The target is a thioesterase domain-containing protein from Saccharomycetales.

Target sequence: MGKHNHRPRLYDFPFTKTIDSRWSDIDRYGHLNNTVYYVLYDALINSYYTAHCGWDPADASQQIGLVVSSATDYFDIVDGFPHPITLGLAVTKLGNSSVEFKIGVFQGAKDQQGIVNSYDTAKAIGKFVHVFVDRSTNKTNPNGLSPNLRNGLVKILKEKPNL

Starting minibinder: SLDPDVTIEIRAPPDADDDEALLVINLARPNGESWNVAHRIEDGDVPPGFEPVVLAEKTERVPESAVDAIVRIAREEPEVLEALVR

Modelled complex:
């Protein structure tokens, strides 16, 4: 049995996305600016909705996710431009109308074989909680998340959360 | 096409006290997305003194129509995929 007190590692996240870092996202020391982490989380989550949950932000008949909680724990420095960043995404709680995400931030460096290290330890862990509402009422739907949202989110749900 | 590469890997544990390796099934797309399913497994015959990140791997491009089945197998029957890479 492995060490249960490990910080989250890349292999703990069922979905990952490697991105190029941007010049505009760094501070004067070349590190990822603290204000940028929430921008990255928001972009990752909404890109997941559109690409994998059939969600269209322009379709007013579809539900919309409101952020009701967000936080970040910072463990280590992330080098920004020109270094790549890998973001891991997991759903850690999936309620009737609510979704709790955990986001891992990793340096995204590749080994000699060109593979991002699955044992790499998160340099930061974000939490985002969305509550989905009908746009016409701004209230949750009694039937919960739309089927397309639920089906896409279940694909990255951790059945035994260790995040 | 965004058809993914499926990689089945056995990866080394991070330190000497850890006696379990990872079986990682990764579906990587050209756009930088990937899907992971990871299982802890006995590391078997890992030679002492080696520091490989990847102990065994097999990669194959697959059609999109196969993705759901591969993910299901990776989650429910990982021993089948482990046998393919060993």
């Amino acid at each position: 049995m492995g060490k249960h007190n490990h910080r989250p590692r890349l292999y703990d996240f069922p979905f990952t996305k490697t991105i190029d870092s941007r010049w505009s996202d760094i501070d004067r020391y070349g590190h990822l600016n603290n204000t940028v982490y929430y921008v990255l989380y928001d972009a990752l989550i909404n890109s997941y909705y559109t690409a994998h949950c059939g969600w269209d932000p322009a379709d007013a008949s579809q539900q919309i996710g409101l952020v009701v909680s967000s936080a970040t724990d910072y463990f280590d420095i992330v080098d920004g431009f020109p270094h790549p960043i890998t973001l891991g995404l997991a759903v850690t709680k999936l309620g009737n109308s609510s979704v709790e995400f955990k986001i891992g931030v990793f340096q995204g460096a590749k080994d000699q074989q060109g593979i991002v290290n699955s044992y790499d330890t998160a340099k930061a862990i974000g939490k985002f909680v969305h509550v989905f509402v009908d746009r016409s009422t701004n209230k949750t739907n009694p039937n919960g998340l739309s089927p397309n949202l639920r089906n896409g989110l279940v694909k990255i749900l951790k059945e035994k959360p260790n995040l | 096409s965004l058809d993914p590469d499926v990689t089945i890997e056995i990866r080394a544990p991070p330190d000497a006290d850890d006696d379990e390796a990872l079986l990682v099934i990764n579906l990587a797309r050209p756009n930088g997305e990937s899907w992971n399913v990871a299982h802890r497994i006995e590391d078997g015959d890992v030679p002492p003194g080696f520091e490989p990140v990847v102990l065994a791997e097999k990669t194959e491009r697959v059609p999109e129509s196969a993705v759901d089945a591969i993910v299901r197998i990776a989650r429910e029957e990982p021993e089948v995929l482990e046998a393919l890479v060993r």

All structures and changes in binding described here are computed predictions, not measurements.

Round 1 applies Glu9Ile/Arg11Ile/Asp15Asn/Glu33Leu to the binder. Arg11 rests on target Tyr119 and makes a backbone hydrogen bond with it, while Glu33 lies against target Phe15 and Lys17 and hydrogen-bonds to His52. Glu9 and Asp15 have no lasting contacts. The set is predicted to be strongly unfavorable for binding, and the starting design remains the incumbent. No reliable pose emerges. Leucine cannot replace the glutamate's hydrogen bond, which may account for part of the loss.

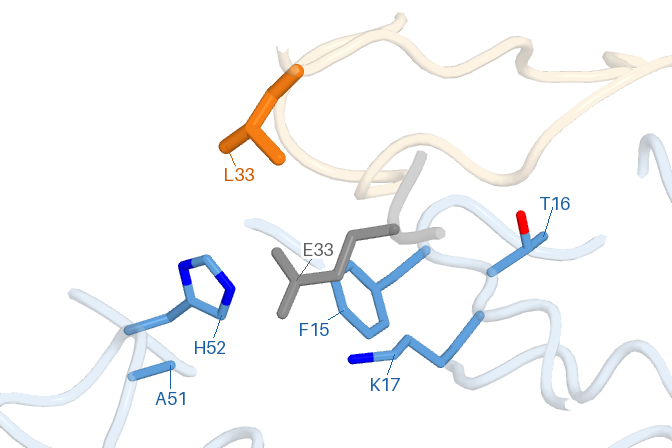
Glu33Leu near target Phe15, Lys17 and His52, with the old side chain gray, the new one orange and target residues blue. Each close-up shows one of several predicted models, with close polar atoms joined by dashes; the text goes by what most predictions agree on, which may be fewer bonds.

Round 2 tests Arg11Tyr/Asp15Leu/Glu20Lys. Of these binder residues, Arg11 contacts target Tyr119, loop residue Glu20 grazes target Met1, and Asp15 has no regular partner. The variant is predicted to lose much of its affinity and is dropped. Its placement is uncertain. A rigid ring may fit poorly where flexible arginine sat, though the two loop substitutions also alter the charge.

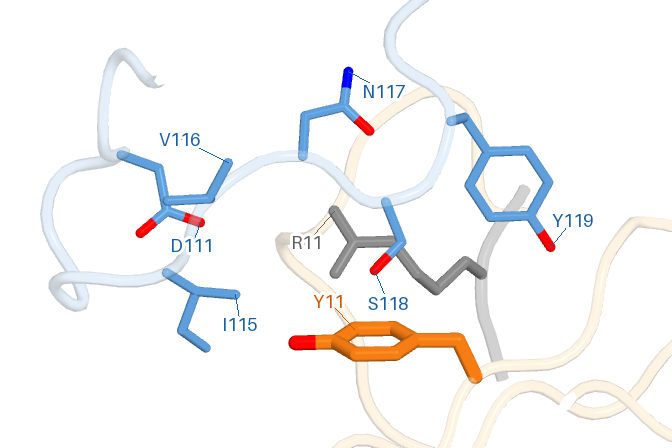
Arg11Tyr near target Asp111, Ile115 and Tyr119.

Round 3 changes two binder loops with Pro14Thr/Phe50Gly. Pro14 sits against target Arg9 and Tyr119, and Phe50 makes no persistent contact. As a result of the pair, predicted affinity is gained, and the variant becomes the incumbent. Thr14 only brushes target Arg9, and Gly50 stays clear of the target. The contacts do not explain the gain, although both substitutions could give the loops more freedom.

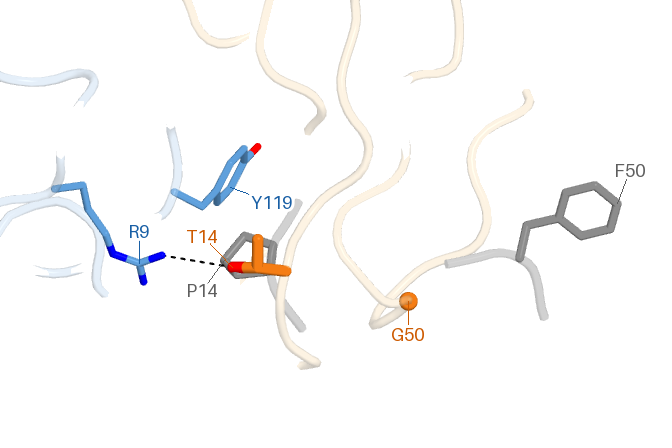
Pro14Thr/Phe50Gly, with target Arg9 and Tyr119.

Round 4 introduces Arg11Tyr/Gly32Ser/Arg40Gln. Binder Arg11 leans on target Tyr119, Gly32 in the third strand pairs backbone to backbone with target Thr18, and Arg40 just reaches target Tyr11. The modelled binder is likely far looser than the incumbent and is set aside. It has no dependable pose. Serine may crowd the strand pairing, but Arg11Tyr, shared with round 2, is also a suspect.

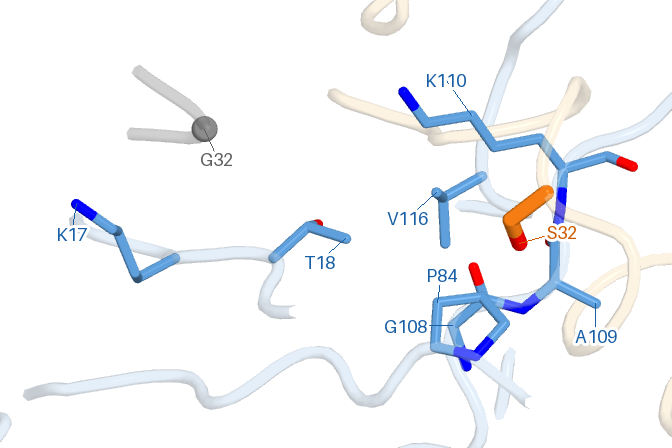
Gly32Ser near target Lys17, Thr18 and Lys110.

Round 5 makes Glu33Arg/Trp35Tyr/Arg40Pro/Pro52Leu. Binder Trp35 nestles among target Phe15, Tyr48, His52 and Ile156, and Glu33 touches target Phe15, Lys17 and His52. Arg40 skims target Tyr11, while Pro52 has no stable contact. One would expect this variant to bind much more weakly than the incumbent, which stays. The complex cannot be modelled with confidence. Plausibly, tyrosine underfills the tryptophan's site, arginine is repelled by target Lys17, or proline disturbs the strand.

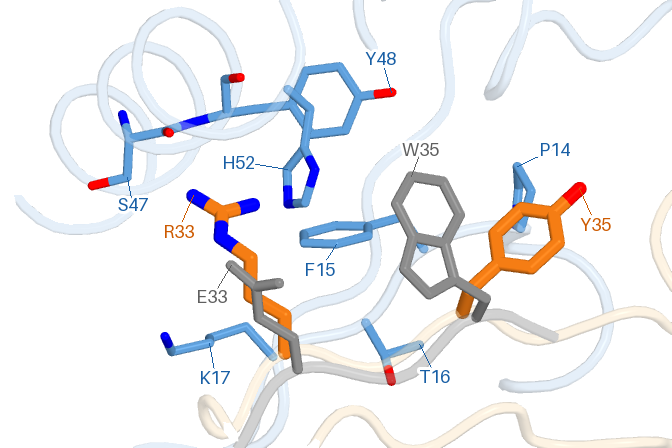
Trp35Tyr and Glu33Arg, with target Phe15, Lys17, Tyr48 and His52.

Round 6 tries Glu9Thr/Arg29Ala/Val71Leu, in the binder's first strand, second strand and first helix respectively. None of the old residues touches the target consistently. The set is favorable for predicted binding and is carried forward. Thr9 lightly meets target Ile115, while Ala29 and Leu71 remain out of contact. The pose shifts, so that binder Asn36 gains a hydrogen bond to the backbone of target Leu10 and binder Arg75 loses its bond to the backbone of target Lys155. Threonine favors strands and may suit a nonpolar neighbor better than glutamate, but its share of the gain is unknown.

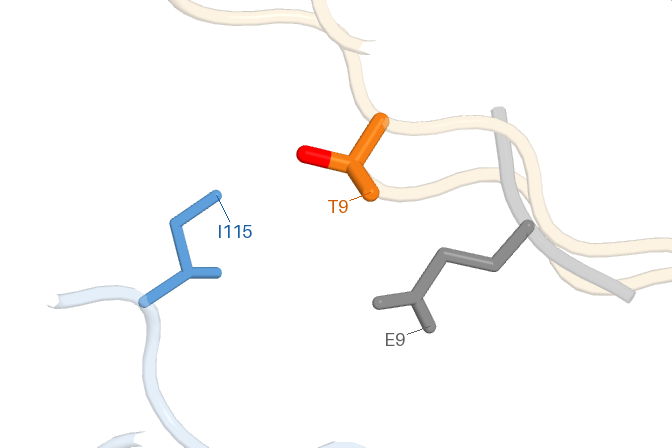
Glu9Thr beside target Ile115.

Round 7 brings in Arg11His/Trp35Gln/Asn36Tyr/Ala38Val. Binder Arg11 now forms a salt bridge with target Asp111 besides touching Tyr119, and Trp35 fills its largely aromatic site. Asn36 hydrogen-bonds to the backbone of target Leu10, Phe13 and Pro14 and, like Ala38, touches target Tyr11. The model indicates that the variant will lose a great deal of affinity, so it is discarded. No clear binding mode is found. Glutamine gives up the indole's broad surface and tyrosine lacks asparagine's compact amide, so the third strand probably loses two holds at once.

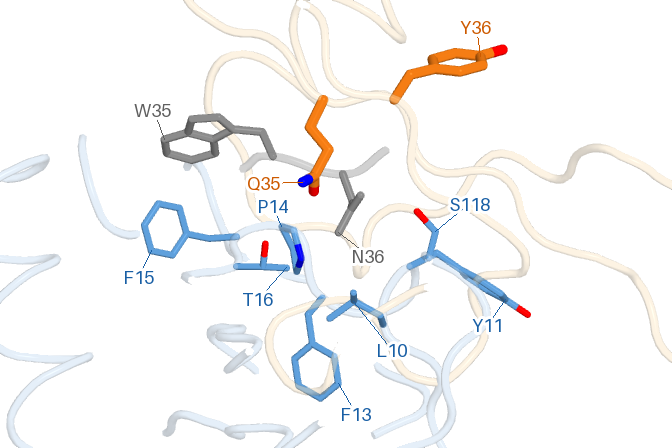
Asn36Tyr and Trp35Gln, with target Leu10, Phe13, Pro14 and Phe15.

Round 8 tests Leu22Met/Trp35Val/Asn36Phe. Binder Leu22, in the second strand, lies against target Tyr11, while Trp35 and Asn36 hold the contacts just described. With these substitutions, predicted affinity falls sharply, and the incumbent stands. The pose is unresolved. Greasiness alone appears insufficient, since valine is much smaller than tryptophan and the phenylalanine side chain cannot donate hydrogen bonds to the target backbone.

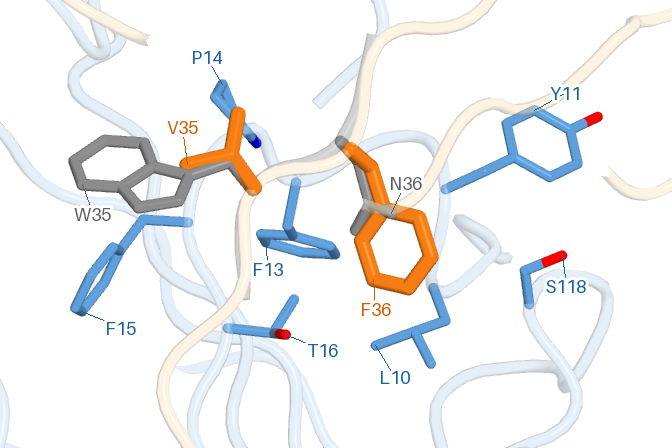
Asn36Phe and Trp35Val, with target Tyr11, Phe13 and Phe15.

Round 9 applies Thr9Asn/Val24Gly/Ala38Pro. Binder Val24 and Ala38 both rest on target Tyr11, and Thr9 grazes target Ile115. The computed outcome is a binder likely much looser than the incumbent, and it is not kept. No trustworthy pose results. Glycine removes a nonpolar contact, and all three new residues are poorer strand formers, so the binder's sheet may suffer.

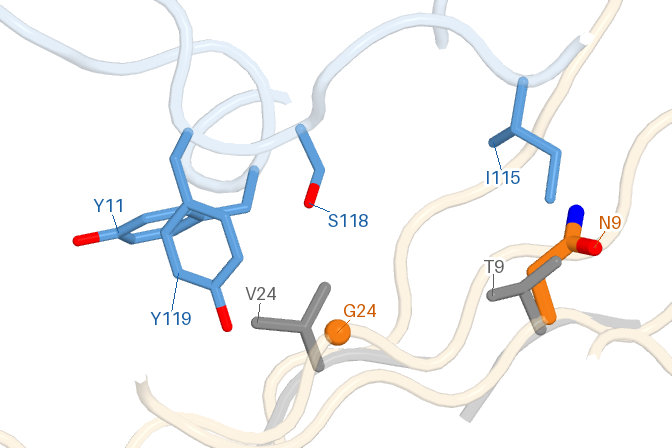
Val24Gly and Thr9Asn, with target Tyr11 and Ile115.

Round 10 makes Leu22Ser/Glu33Ile/Ser34Tyr. Binder Leu22 touches target Tyr11, Glu33 hydrogen-bonds to target His52, and Ser34 bonds to target Thr16 through both backbone and side chain. One would expect far weaker binding from this variant, and the incumbent is retained. The model finds no convincing placement. Likely costs include less cover for target Tyr11, the missing bond to His52 and a bulky ring beside the paired strands.

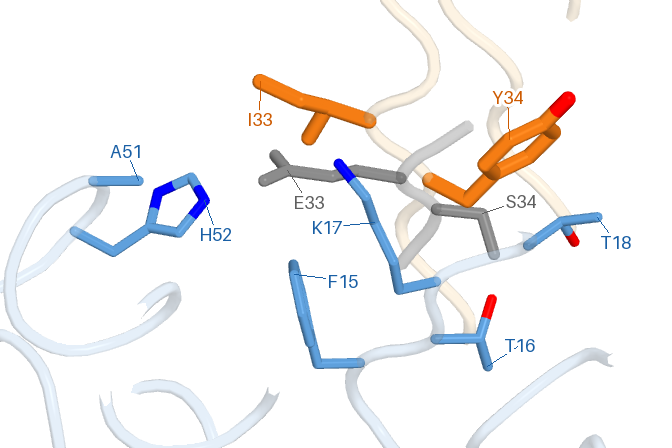
Glu33Ile and Ser34Tyr, with target Thr16, Lys17 and His52.

Round 11 introduces Leu27Ile/Ser34Ala/Asn36Arg/Glu60Phe. Binder Ser34 pairs with target Thr16, and Asn36 bonds to the backbone of target Leu10, Phe13 and Pro14. Leu27 and Glu60 have no regular contacts. The combination is predicted to be highly unfavorable for binding and is rejected. Ala34 and Arg36 keep the backbone pairing, but the side-chain bond to target Thr16 disappears, and Arg36 bonds to the backbone of target Tyr11 instead of Leu10 and Phe13. The binder shifts, taking its Leu22 and Val24 off target Tyr11 and its Arg11 off target Tyr119. The long arginine may be displacing the sheet, which suggests that strand pairing alone is not enough.

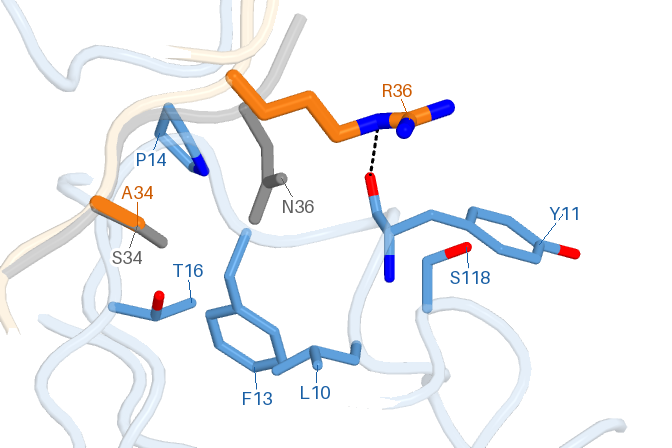
Asn36Arg and Ser34Ala, with target Tyr11, Phe13, Pro14 and Thr16.

Round 12 tries Gly32Trp/Ser34Leu/Trp35Arg, all in the binder's third strand. Gly32 and Ser34 pair with target Thr18 and Thr16, and Trp35 contacts target Phe15, Tyr48, His52 and Ile156. The prediction is that the variant will lose affinity by a wide margin, leaving the incumbent in place. It cannot be positioned reliably. Added bulk may block the approach of the two backbones, and arginine would put a charge in a mostly nonpolar site.

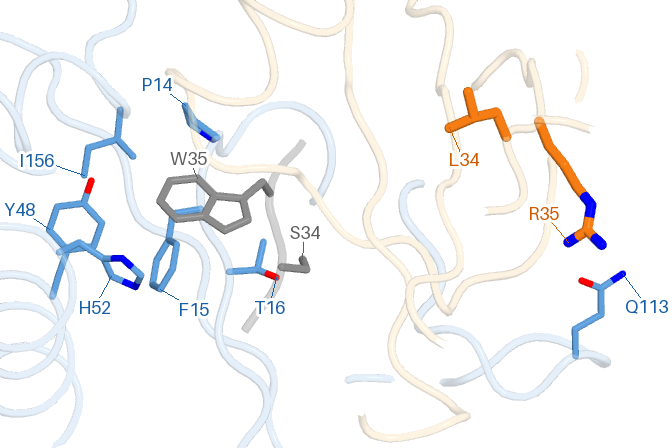
Trp35Arg and Ser34Leu, with target Phe15, Thr16, Tyr48 and Ile156.

Round 13 tests Leu22Asn/Glu51Leu. Binder Leu22 rests on target Tyr11, and loop residue Glu51 has no lasting partner. As a result of the pair, much of the predicted affinity is lost, and neither substitution is kept. No firm pose is obtained. Only position 22 was in contact, so a polar amide against the tyrosine ring is the more obvious suspect, though an effect of Leu51 cannot be excluded.

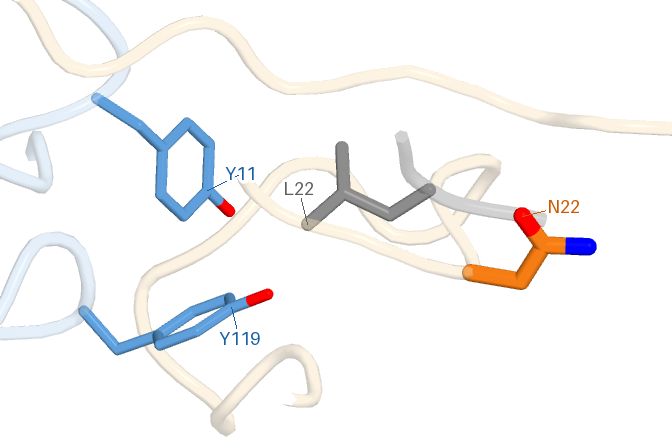
Leu22Asn near target Tyr11 and Tyr119.

Round 14 applies Leu2Asp/Ile8Val/Pro13Glu/Ser34Asp. Binder Ser34 makes its backbone and side-chain bonds to target Thr16, and the other three have no consistent contacts. The modelled binder is likely tighter than the incumbent and replaces it. Glu13 hydrogen-bonds to target Ser118 and lies against Tyr119, Asp34 keeps only the backbone bond to target Thr16, and Asp2 and Val8 make no contact. In the shifted pose, binder Asp15 forms a salt bridge with target Arg9 and touches Tyr119, while binder Arg11 moves from target Tyr119 to Ile115. Binder Val24 leaves target Tyr11, and binder Asn36 releases target Leu10. The new contacts around binder positions 13 and 15 probably outweigh these losses, and the serine hydroxyl seems dispensable here.

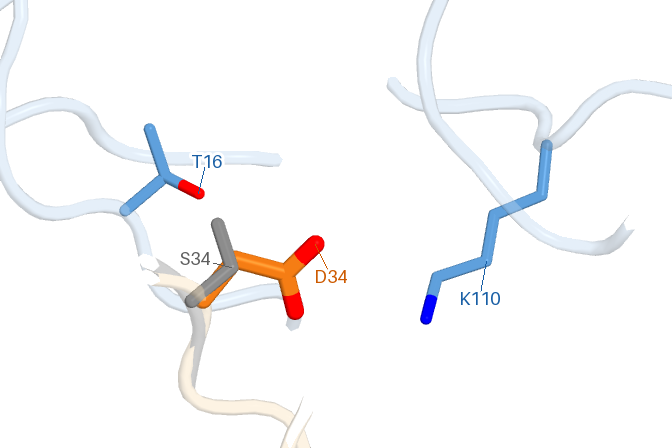
Ser34Asp, with target Thr16 and Lys110.

Round 15 makes Asn26Gln/Ala38Pro. Binder Asn26 touches target Ile115, and Ala38 touches target Tyr11. One would expect the variant to bind more weakly than the incumbent, so it is not adopted. Gln26 hydrogen-bonds to target Ser118 and the backbone of Val116, and Pro38 contacts target Tyr11 and Leu163. The pose moves and adds contacts with target Ile115 and Tyr119, but binder Glu13 loses its bond to target Ser118, Asp15 leaves target Tyr119 and Arg11 leaves target Ile115. Glutamine may compete with Glu13 for the serine, or proline may strain the strand.

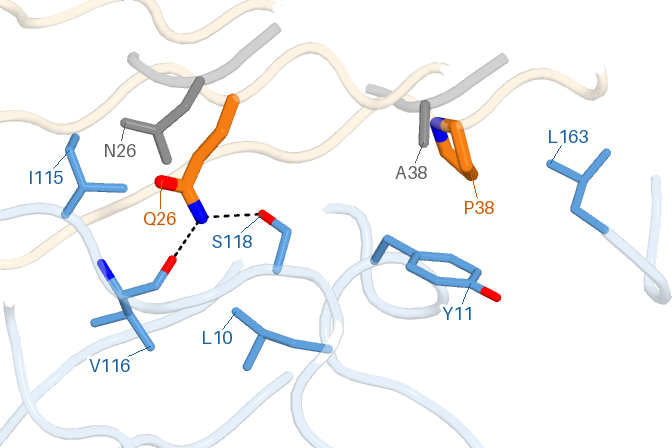
Asn26Gln/Ala38Pro, with target Tyr11, Val116, Ser118 and Leu163.

Round 16 introduces Arg11Trp/Pro52Asp. In the incumbent, binder Arg11 lies on target Ile115 and Pro52 on target Tyr119. The pair is predicted to be unfavorable for binding and is dropped. Both new residues keep those partners. Binder Asp34 gains a salt bridge with target Lys110, while binder Arg75 loses a bond it had regained to the backbone of target Lys155. The contacts give no clear reason, though aspartate may suit the tyrosine ring less well than proline.

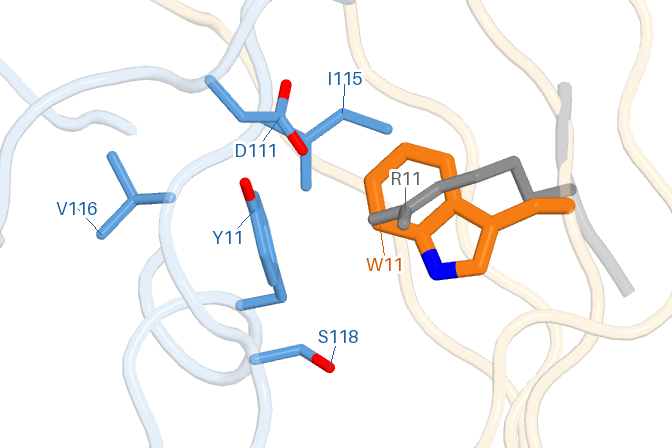
Arg11Trp near target Asp111, Ile115 and Ser118.

The best design is the round 14 variant, which has a confidently modelled interface and is predicted to bind far better than the start. It carries Leu2Asp/Ile8Val/Glu9Thr/Pro13Glu/Pro14Thr/Arg29Ala/Ser34Asp/Phe50Gly/Val71Leu.

Final sequence: SDDPDVTVTIRAETDADDDEALLVINLAAPNGEDWNVAHRIEDGDVPPGGEPVVLAEKTERVPESAVDAILRIAREEPEVLEALVR

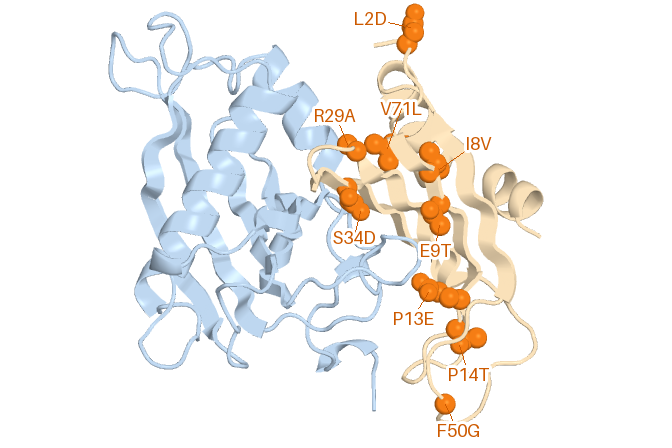
The final complex, with the target pale blue, the binder pale orange and side chains that differ from the start as orange spheres.

The predictions favor a binder whose third strand pairs with the target backbone at Pro14, Thr16 and Thr18. Along that strand they favor glycine at 32, glutamate at 33 to bond with target His52, and a short polar residue at 34. Tryptophan at 35 fills the site formed by target Phe15, Tyr48, His52, Lys155 and Ile156, and asparagine at 36 bonds to the backbone of target Phe13.

Around this core, the models favor nonpolar Leu22 and Ala38 against target Tyr11, Pro52 against target Tyr119, and Thr9, Arg11 and Asn26 against target Ile115. Acidic binder residues complete the rim, with Glu13 at target Ser118, Asp15 at target Arg9 and Asp68 at target Lys155. Variants that add bulk at binder positions 32, 34 or 36, replace Arg11, Glu33 or Trp35, make position 22 polar or put proline in the third strand all fare worse in the predictions. Every substitution came with others, so these preferences are inferred from combinations.